Mutating a minibinder against an ArsR-type helix-turn-helix protein

The target was an ArsR-type helix-turn-helix protein from Actinomycetes, a member of a family known for regulating transcription. Its site was helical, combining a segment near the N-terminus with a longer stretch toward the C-terminus.

Target sequence: MSDGALWSALADPHRRAIVALLLERPRPVGEIVEACGLSQPSTSKHLKVLREAGLVRVRQDAQRRVYALDPAPIAELDAWLAPYRKLWNRSLDALGRRLDETAPDDPEED

The binder was a 71-residue, three-helix miniprotein with this starting sequence: QSEFEIRLEFLGEYFAPQQKERVEDFAKKTKDPAKVRILNEILEELDEVGSENFIERMFRVQELIEEILNQ

Computed backbone of the complex, before any changes:
């Protein structure tokens, strides 16, 4: 799948907000509409773009349509994030080790 | 439209809160006021990060981390 399609779908801040909501848990469309602060038609348009890009799936749960992230493109996004996550965690891990080294004083010596 | 800018905005929105949480934990357990001051400055930079200033802010965060590492 083209990298451009995934990133183009994420170009809009509202679509990124929808993805963030769905990272927490699947949600019925009504919750997504409420959280976005957009009209229901505008939210549905964003969900269509996300679904056509493969980022979300929809299923019927009783009388509600429930949206969830598709695991495959999420894994691709995670793989792209991994080197940045490693770089930043390395720096923060070094910081944490340094702060631990200086936290307690040496035991008292007589 | 720039894919680079989209990726930078996503990095800022995704990582800054997670990094902020770790730095807040460090600031809580650190007793040295000079180090606490630097950690709070890192927190301020992380609050300001976005696509347009991502590279600048993250270099500054790294400089502040190195300031503690070199003490």
């Amino acid at each position: 799948m083209s990298d451009g399609a995934l990133w183009s779908a994420l170009a809009d801040p509202h679509r990124r907000a929808i993805v963030a909501l769905l990272l927490e848990r699947p949600r019925p469309v009504g919750e997504i509409v409420e959280a976005c602060g957009l009209s229901q038609p505008s939210t549905s348009k964003h969900l269509k773009v996300l679904r056509e890009a493969g980022l979300v799936r929809v299923r019927q749960d009783a009388q509600r349509r429930v949206y969830a992230l598709d695991p495959a493109p999420i894994a691709e996004l995670d793989a792209w994030l991994a080197p940045y996550r490693k770089l930043w965690n390395r720096s923060l891990d070094a910081l944490g080790r340094r702060l631990d080294e200086t936290a307690p004083d040496d035991p008292e010596e007589d | 439209q720039s894919e680079f800018e989209i990726r930078l905005e996503f990095l800022g929105e995704y990582f800054a809160p997670q990094q902020k949480e770790r730095v807040e934990d460090f600031a809580k357990k650190t007793k040295d006021p000079a180090k606490v001051r630097i950690l709070n400055e890192i927190l301020e930079e992380l609050d300001e990060v976005g696509s347009e200033n991502f590279i600048e802010r993250m270099f500054r965060v790294q400089e502040l981390i190195e300031e503690i590492l070199n003490q």

All structures and binding outcomes here were predicted, not measured. Every mutation was made in the binder, and each mutant was built on the running best and compared with it.

The first mutant combined M58Q and L69I in helix 3. The starting design could not be placed reliably on the target, so the old residues had no known partners. With these mutations, the complex was predicted to be tighter, and it became the running best. Gln58 lay against target Trp88 and hydrogen-bonded to it, while Ile69 met target Ala94, Leu95 and Arg98, with a backbone hydrogen bond to the arginine. Either could have helped seat the helix.

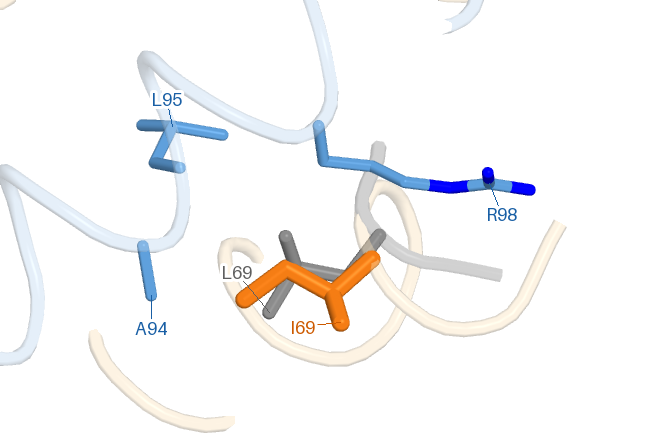
L69I is shown with target Ala94, Leu95 and Arg98, with the old side chain gray, the new one orange and target residues blue, as in all close-ups. Dashes in these pictures mark polar contacts in a single prediction; the text counts only contacts that most of the models share.

Next came R7K, L8N and K35Q. Binder Arg7 had formed a salt bridge with target Asp3 and rested on Trp7 and Trp80, Leu8 had no lasting partner, and Lys35 touched target Leu99. The predicted effect was strongly favorable, and all three were kept. Lys7 retained the tryptophans without the salt bridge, Asn8 stayed clear of the target, and Gln35 added a hydrogen bond to target Thr102. That bond may have contributed, though no mutation was tested separately.

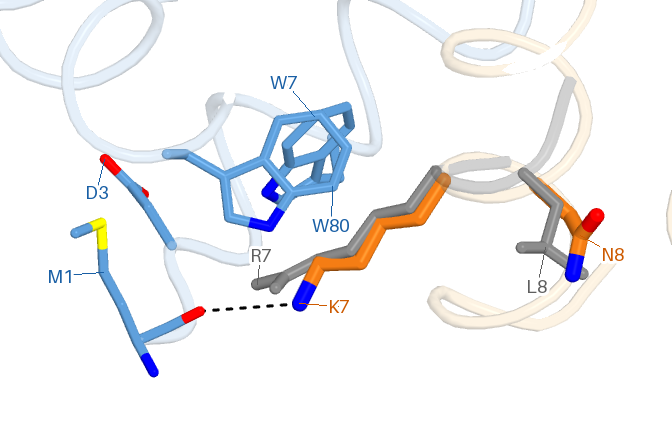
R7K and L8N are shown with target Asp3, Trp7 and Trp80.

I6T replaced a helix 1 isoleucine that touched target Trp7 and Ala11. This variant was predicted to bind about as well as the running best, which stayed in place. Thr6 met target Leu10 and Ala11, suggesting that a smaller branched side chain was enough here.

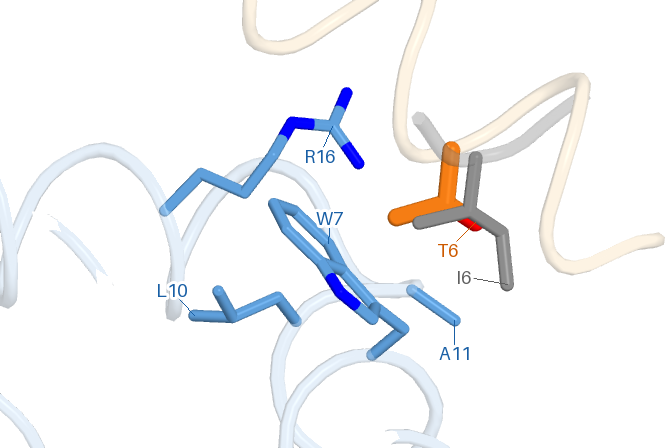
I6T is shown with target Trp7, Leu10, Ala11 and Arg16.

E13A, Q19M and Q62N were tried together. Binder Glu13 had paired with target Arg16, Gln19 touched target Leu92, and Gln62 hydrogen-bonded to target Ser91. The mutations compromised predicted affinity and were dropped. Met19 reached target Trp88 as well as Leu92, but Ala13 only grazed the arginine and the shorter Asn62 lost steady contact. The missing polar interactions plausibly outweighed the added packing.

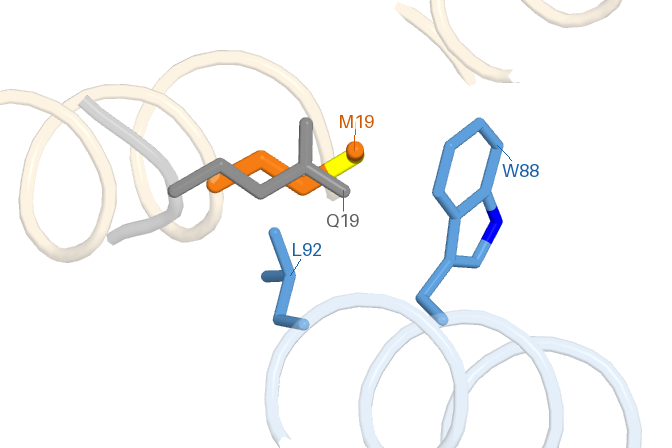
Q19M is shown with target Trp88 and Leu92.

K7I, E13Q and F54W altered the lysine on target Trp7 and Trp80, the glutamate paired with target Arg16, and a helix 3 phenylalanine on target Trp88. When they were introduced, the modelled complex was much weaker. Ile7 and Trp54 kept their predecessors' partners, while Gln13 offered the arginine only a neutral hydrogen bond. The lost charge pairing was one possible cause.

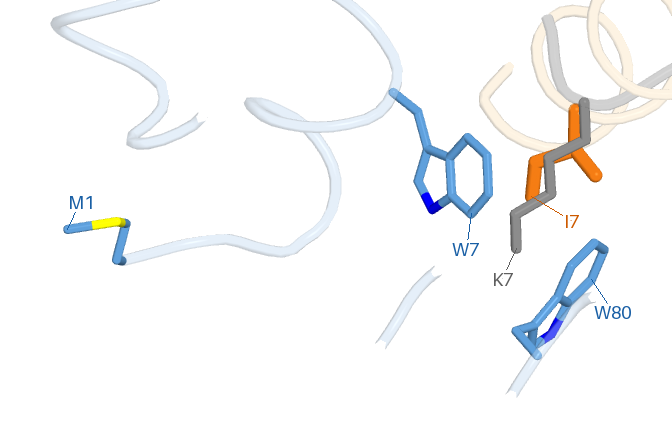
K7I is shown with target Met1, Trp7 and Trp80.

Another mutant carried K7R, N8L and F15L. Binder Lys7 sat on the tryptophan pair, Asn8 had no steady partner, and Phe15 spanned target Leu81, Tyr84, Arg85 and Trp88. The computed effect was strongly unfavorable. Arg7 kept the tryptophans and Leu8 remained out of contact, while Leu15 lost target Arg85. Leucine may have filled that broad patch poorly, but undoing two earlier mutations could also have mattered.

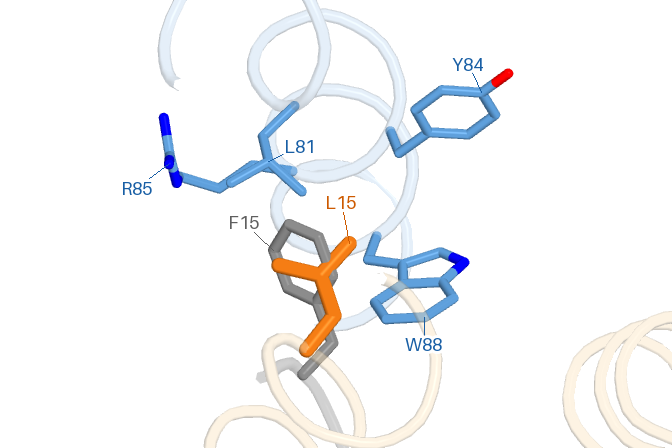
F15L is shown with target Leu81, Tyr84, Arg85 and Trp88.

K7S, F26Y and Q71S followed. Besides Lys7 on its tryptophans, these changed binder Phe26, which covered target Leu95, Gly96 and Leu99, and Gln71, which made a backbone hydrogen bond with target Arg98. The variant was predicted to be a far worse binder than the running best. Tyr26 added a hydrogen bond to the backbone of target Leu92, and Ser71 kept its bond. Ser7 lost the tryptophans, probably being too short, although burying the tyrosine hydroxyl could also have been costly.

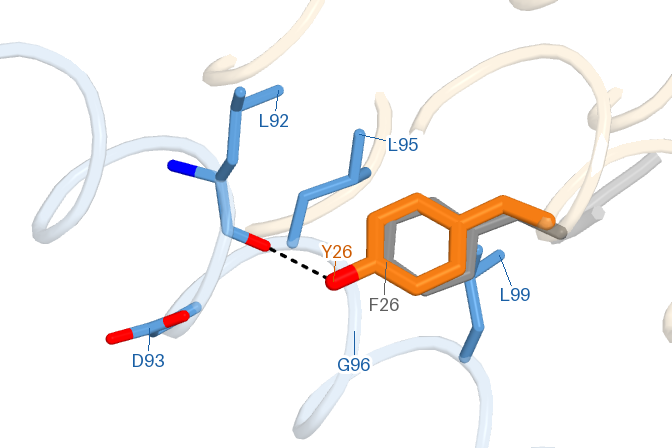
F26Y is shown with target Leu92, Leu95, Gly96 and Leu99.

Q19A shortened the helix 1 glutamine that touched target Leu92. The mutation boosted predicted affinity and joined the running best. Ala19 lay against target Trp88, and nearby binder Phe10 and Tyr14 gained contacts with target Val19, Leu23 and Ala20. Methionine had also reached Trp88, so that contact may not have been the whole story. A small, helix-favoring residue perhaps let helix 1 settle better.

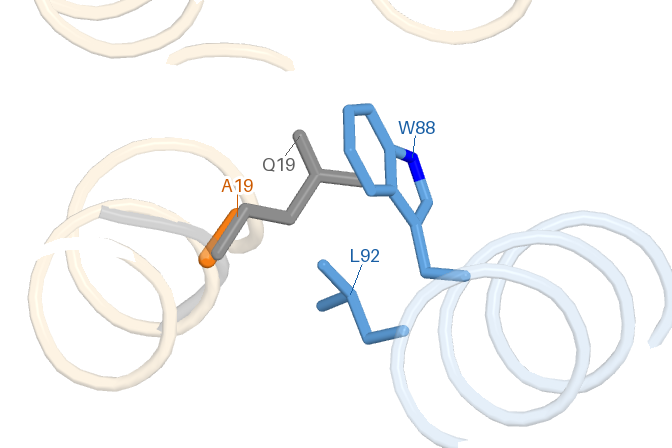
Q19A is shown with target Trp88 and Leu92.

I6T and F15L returned alongside Q62F. Binder Ile6 touched target Trp7, Leu10 and Ala11, Phe15 occupied the patch from target Leu81 to Trp88, and Gln62 met target Leu87 and Ser91. With these mutations, the complex was predicted to be weaker. Thr6 kept its neighbors, and Phe62 traded the hydrogen bond to Ser91 for packing that included Trp88. Leu15 retained only Trp88, again suggesting that the patch needed a ring.

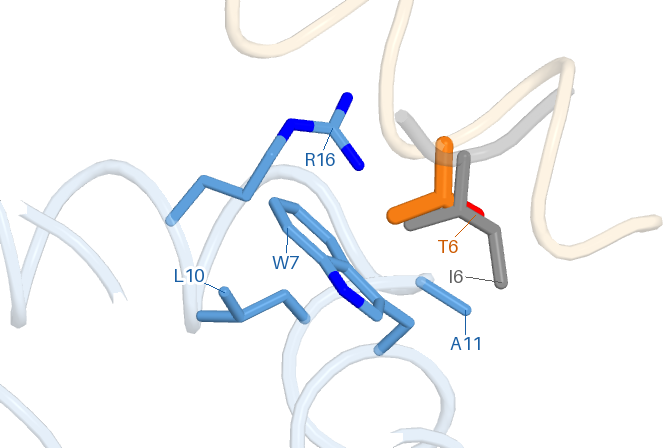
I6T is shown with target Trp7, Leu10, Ala11 and Arg16.

E13L changed only the glutamate paired with target Arg16. Its predicted effect was strongly unfavorable. Leu13 still leaned on the arginine but could not complement its charge, and binder Tyr14 lost a hydrogen bond to target Arg85. Together with the alanine and glutamine mutants, this single mutation pointed to a need for negative charge here.

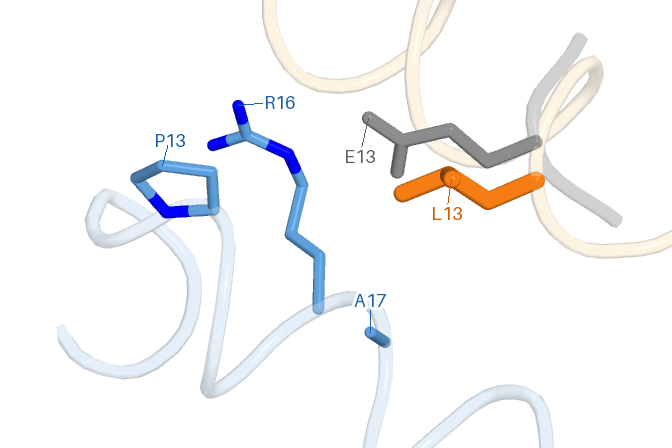
E13L is shown with target Pro13, Arg16 and Ala17.

I6T was then combined with F10I and Q18R. Binder Ile6 lay beside target Trp7, Leu10 and Ala11, Phe10 reached target Trp7, Leu10, Arg16, Val19, Leu23, Trp80 and Leu81, and Gln18 had no steady partner. This variant was predicted to bind better than the running best and replaced it. Thr6 held the same neighbors, Ile10 kept only Trp7, Leu10, Arg16 and Trp80, and Arg18 made no lasting contact. Binder Gln1 gained a hydrogen bond to the backbone of target Ala11. Isoleucine may have fitted more comfortably, but the contacts did not clearly explain the gain.

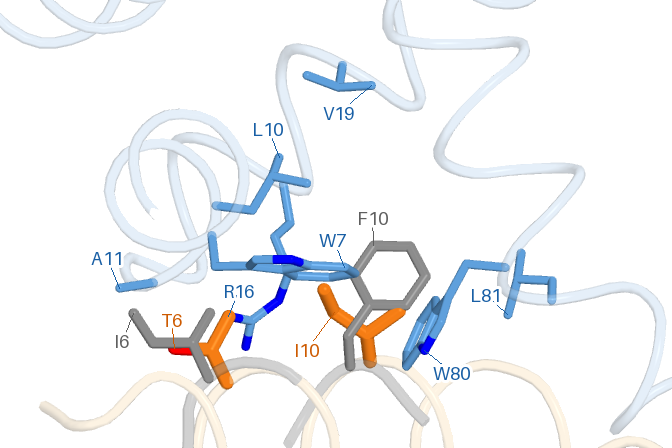
F10I and I6T are shown with target Trp7, Leu10, Ala11, Arg16 and Trp80.

F15Y, F54I and Q62L changed two phenylalanines that touched target Trp88 and the glutamine bonded to target Ser91. They compromised predicted affinity. Tyr15 hydrogen-bonded to the backbone of target Leu81 and Arg85, but Ile54 lost contact, Leu62 touched only Trp88, and binder Gln58 lost its bond to that tryptophan. A looser hold by helix 3 was a plausible cause.

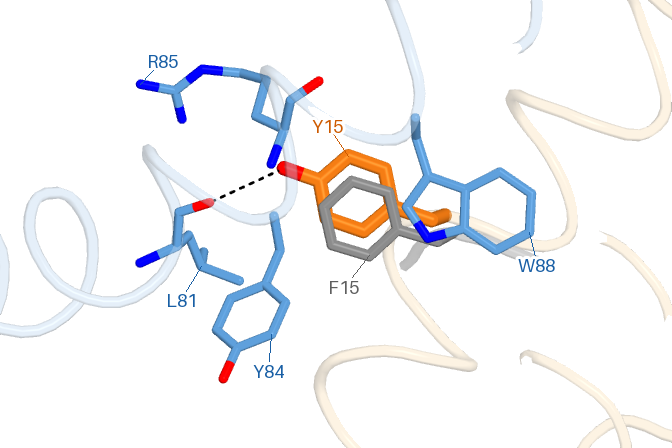
F15Y is shown with target Leu81, Tyr84, Arg85 and Trp88.

T30F enlarged a loop residue that had only brushed target Leu99. When it was introduced, the modelled complex was about as tight as before, and it was not kept. Phe30 reached target Leu99, Asp100 and Ala103, but extra contact at this edge apparently added little.

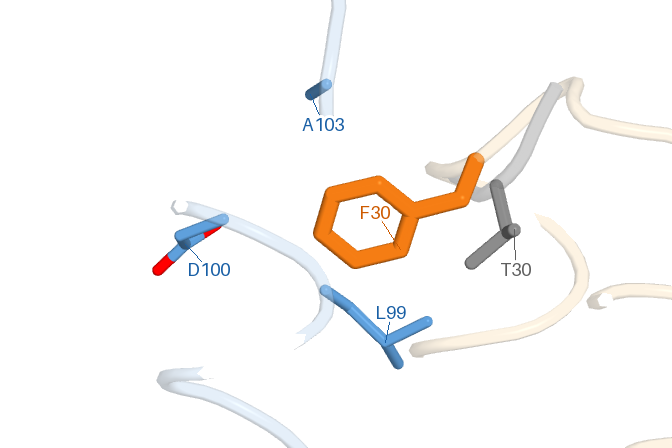
T30F is shown with target Leu99, Asp100 and Ala103.

T30L replaced the same threonine at the fringe of target Leu99. It had essentially no predicted effect and was set aside. Leu30 settled against Leu99 while binder Leu39 lost touch with it, consistent with a tolerant position.

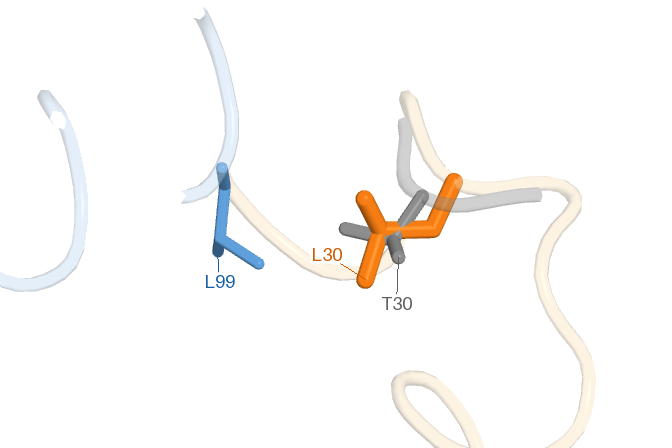
T30L is shown with target Leu99.

F54Y and Q62F altered the binder's ring on target Trp88 and its glutamine at target Leu87 and Ser91. The variant was predicted to bind about as well as the running best, which was retained. Tyr54 hydrogen-bonded to Trp88 as Gln58 lost its own bond, and Phe62 covered Leu87, Trp88 and Ser91. Gains and losses may have balanced, so the bond to Ser91 seemed dispensable.

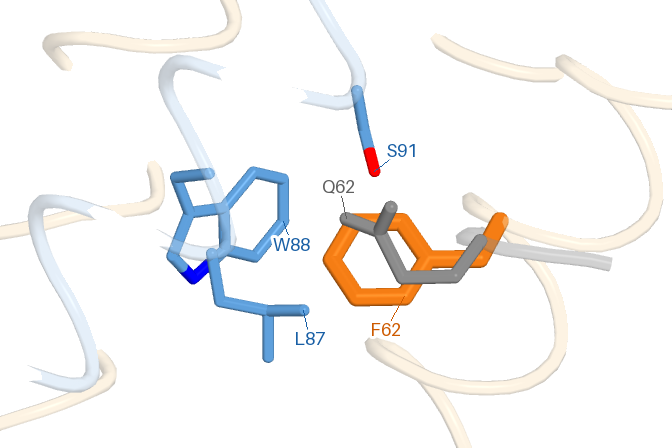
Q62F is shown with target Leu87, Trp88 and Ser91.

T6A, I10F and Q35K came next. Binder Thr6 and Ile10 shared target Trp7 and Leu10, and Gln35 touched target Leu99 and bonded to Thr102. The mutations severely compromised predicted affinity. Ala6 only skimmed its neighbors, Phe10 added target Leu81, and Lys35 lost the hydrogen bond. Binder Gln1 also lost its bond to target Ala11, so both ends of the interface may have loosened.

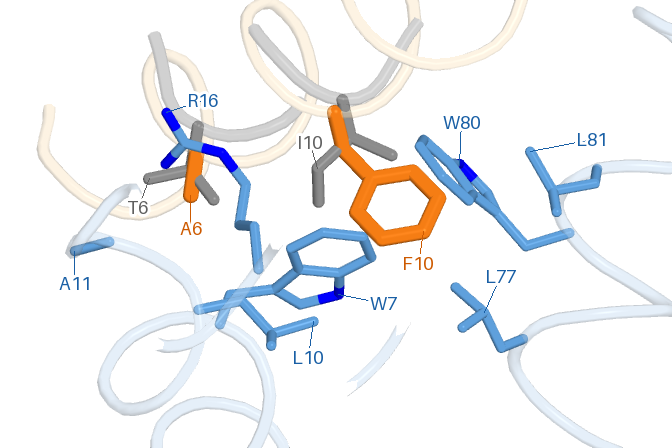
I10F and T6A are shown with target Trp7, Leu10, Ala11, Arg16, Trp80 and Leu81.

K7L, E9S and Q71E changed the lysine on target Trp7 and Trp80, a glutamate salt-bridged to target Arg16, and the terminal residue bonded to target Arg98. With them, the complex was predicted to be much weaker. Glu71 preserved the backbone bond, but Leu7 lost Trp7 and Ser9 scarcely reached Arg16. Either loss could have weakened the grip of helix 1.

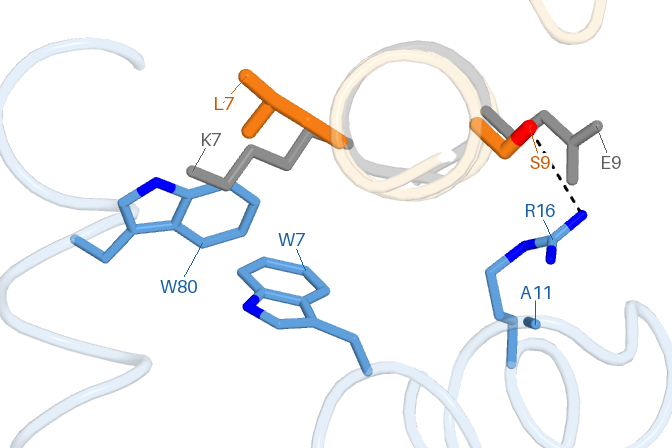
K7L and E9S are shown with target Trp7, Arg16 and Trp80.

T6M and I10T replaced the threonine at target Trp7, Leu10 and Ala11 and the isoleucine at target Trp7, Leu10, Arg16 and Trp80. The computed effect was strongly unfavorable. Met6 exchanged Leu10 for target Ser8, Thr10 retained only Trp7, and binder Glu3 came near the like-charged target Asp3. Lost hydrophobic packing and charge repulsion probably both played a part.

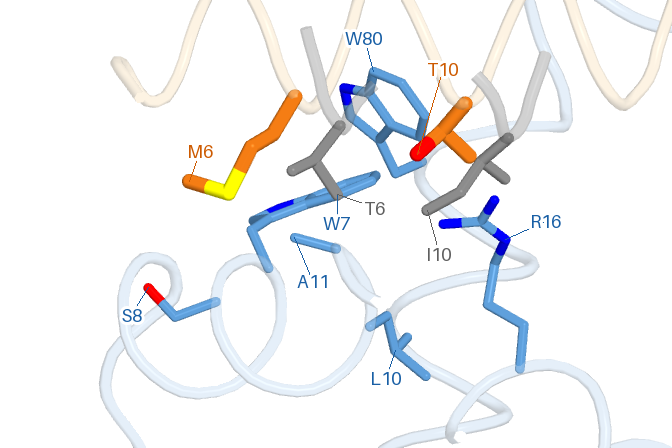
T6M and I10T are shown with target Trp7, Ser8, Leu10, Ala11, Arg16 and Trp80.

E9M, R22H and L46I were tried together. Binder Glu9 paired with target Arg16, Arg22 touched target Leu92 and paired with Asp93, and Leu46 in helix 2 grazed target Trp88. This variant was predicted to bind worse than the running best. Met9 hardly met the arginine, His22 kept only Leu92, and Ile46 lost contact. The broken salt bridges were the likeliest reason.

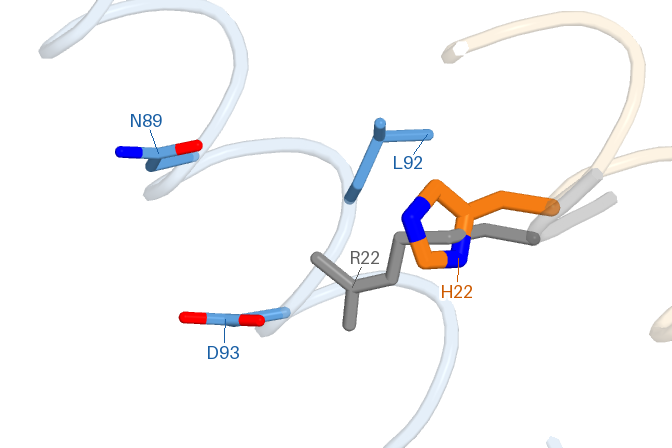
R22H is shown with target Asn89, Leu92 and Asp93.

The best design overall was therefore the mutant that added I6T, F10I and Q18R to the earlier M58Q, L69I, R7K, L8N, K35Q and Q19A. It had a confidently modelled interface and was predicted to bind far better than the starting design.

Final sequence: QSEFETKNEILGEYFAPRAKERVEDFAKKTKDPAQVRILNEILEELDEVGSENFIERQFRVQELIEEIINQ

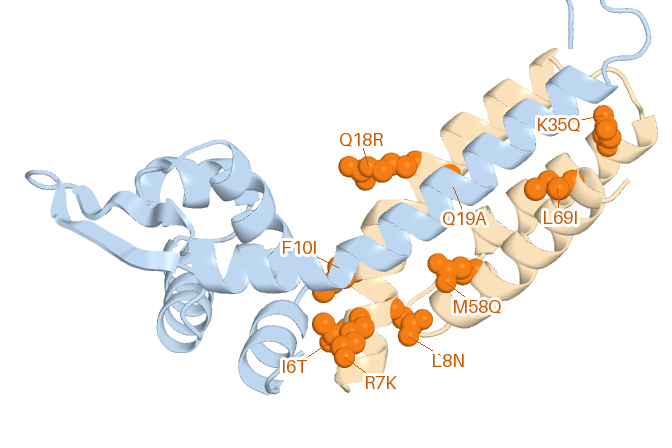
The final complex is shown with the target pale blue, the binder pale orange and the side chains that differ from the start as orange spheres.

Near the target's N-terminus, the predictions favored a binder with a negative charge at position 13 facing Arg16, the clearest requirement because it was tested alone. Evidence from combined mutations supported Glu9 beside it, Lys7 across target Trp7 and Trp80, isoleucine at position 10, and a branched threonine or isoleucine at position 6.

Along the target's C-terminal stretch, they favored binder Phe15 in the patch from Leu81 to Trp88, a small Ala19 beside Trp88, and an aromatic residue at position 54. Binder Gln58, Arg22 and Gln35 supplied polar partners for target Trp88, Asp93 and Thr102, while Phe26, Leu39, Ile65, Ile68 and Ile69 formed a hydrophobic cover around target Leu95. Extra bulk at binder position 30 brought no predicted benefit. The changes to avoid were removing the charges that paired with the target, replacing Lys7, and shrinking side chains until they lost their hydrophobic neighbors, particularly at positions 10 and 15.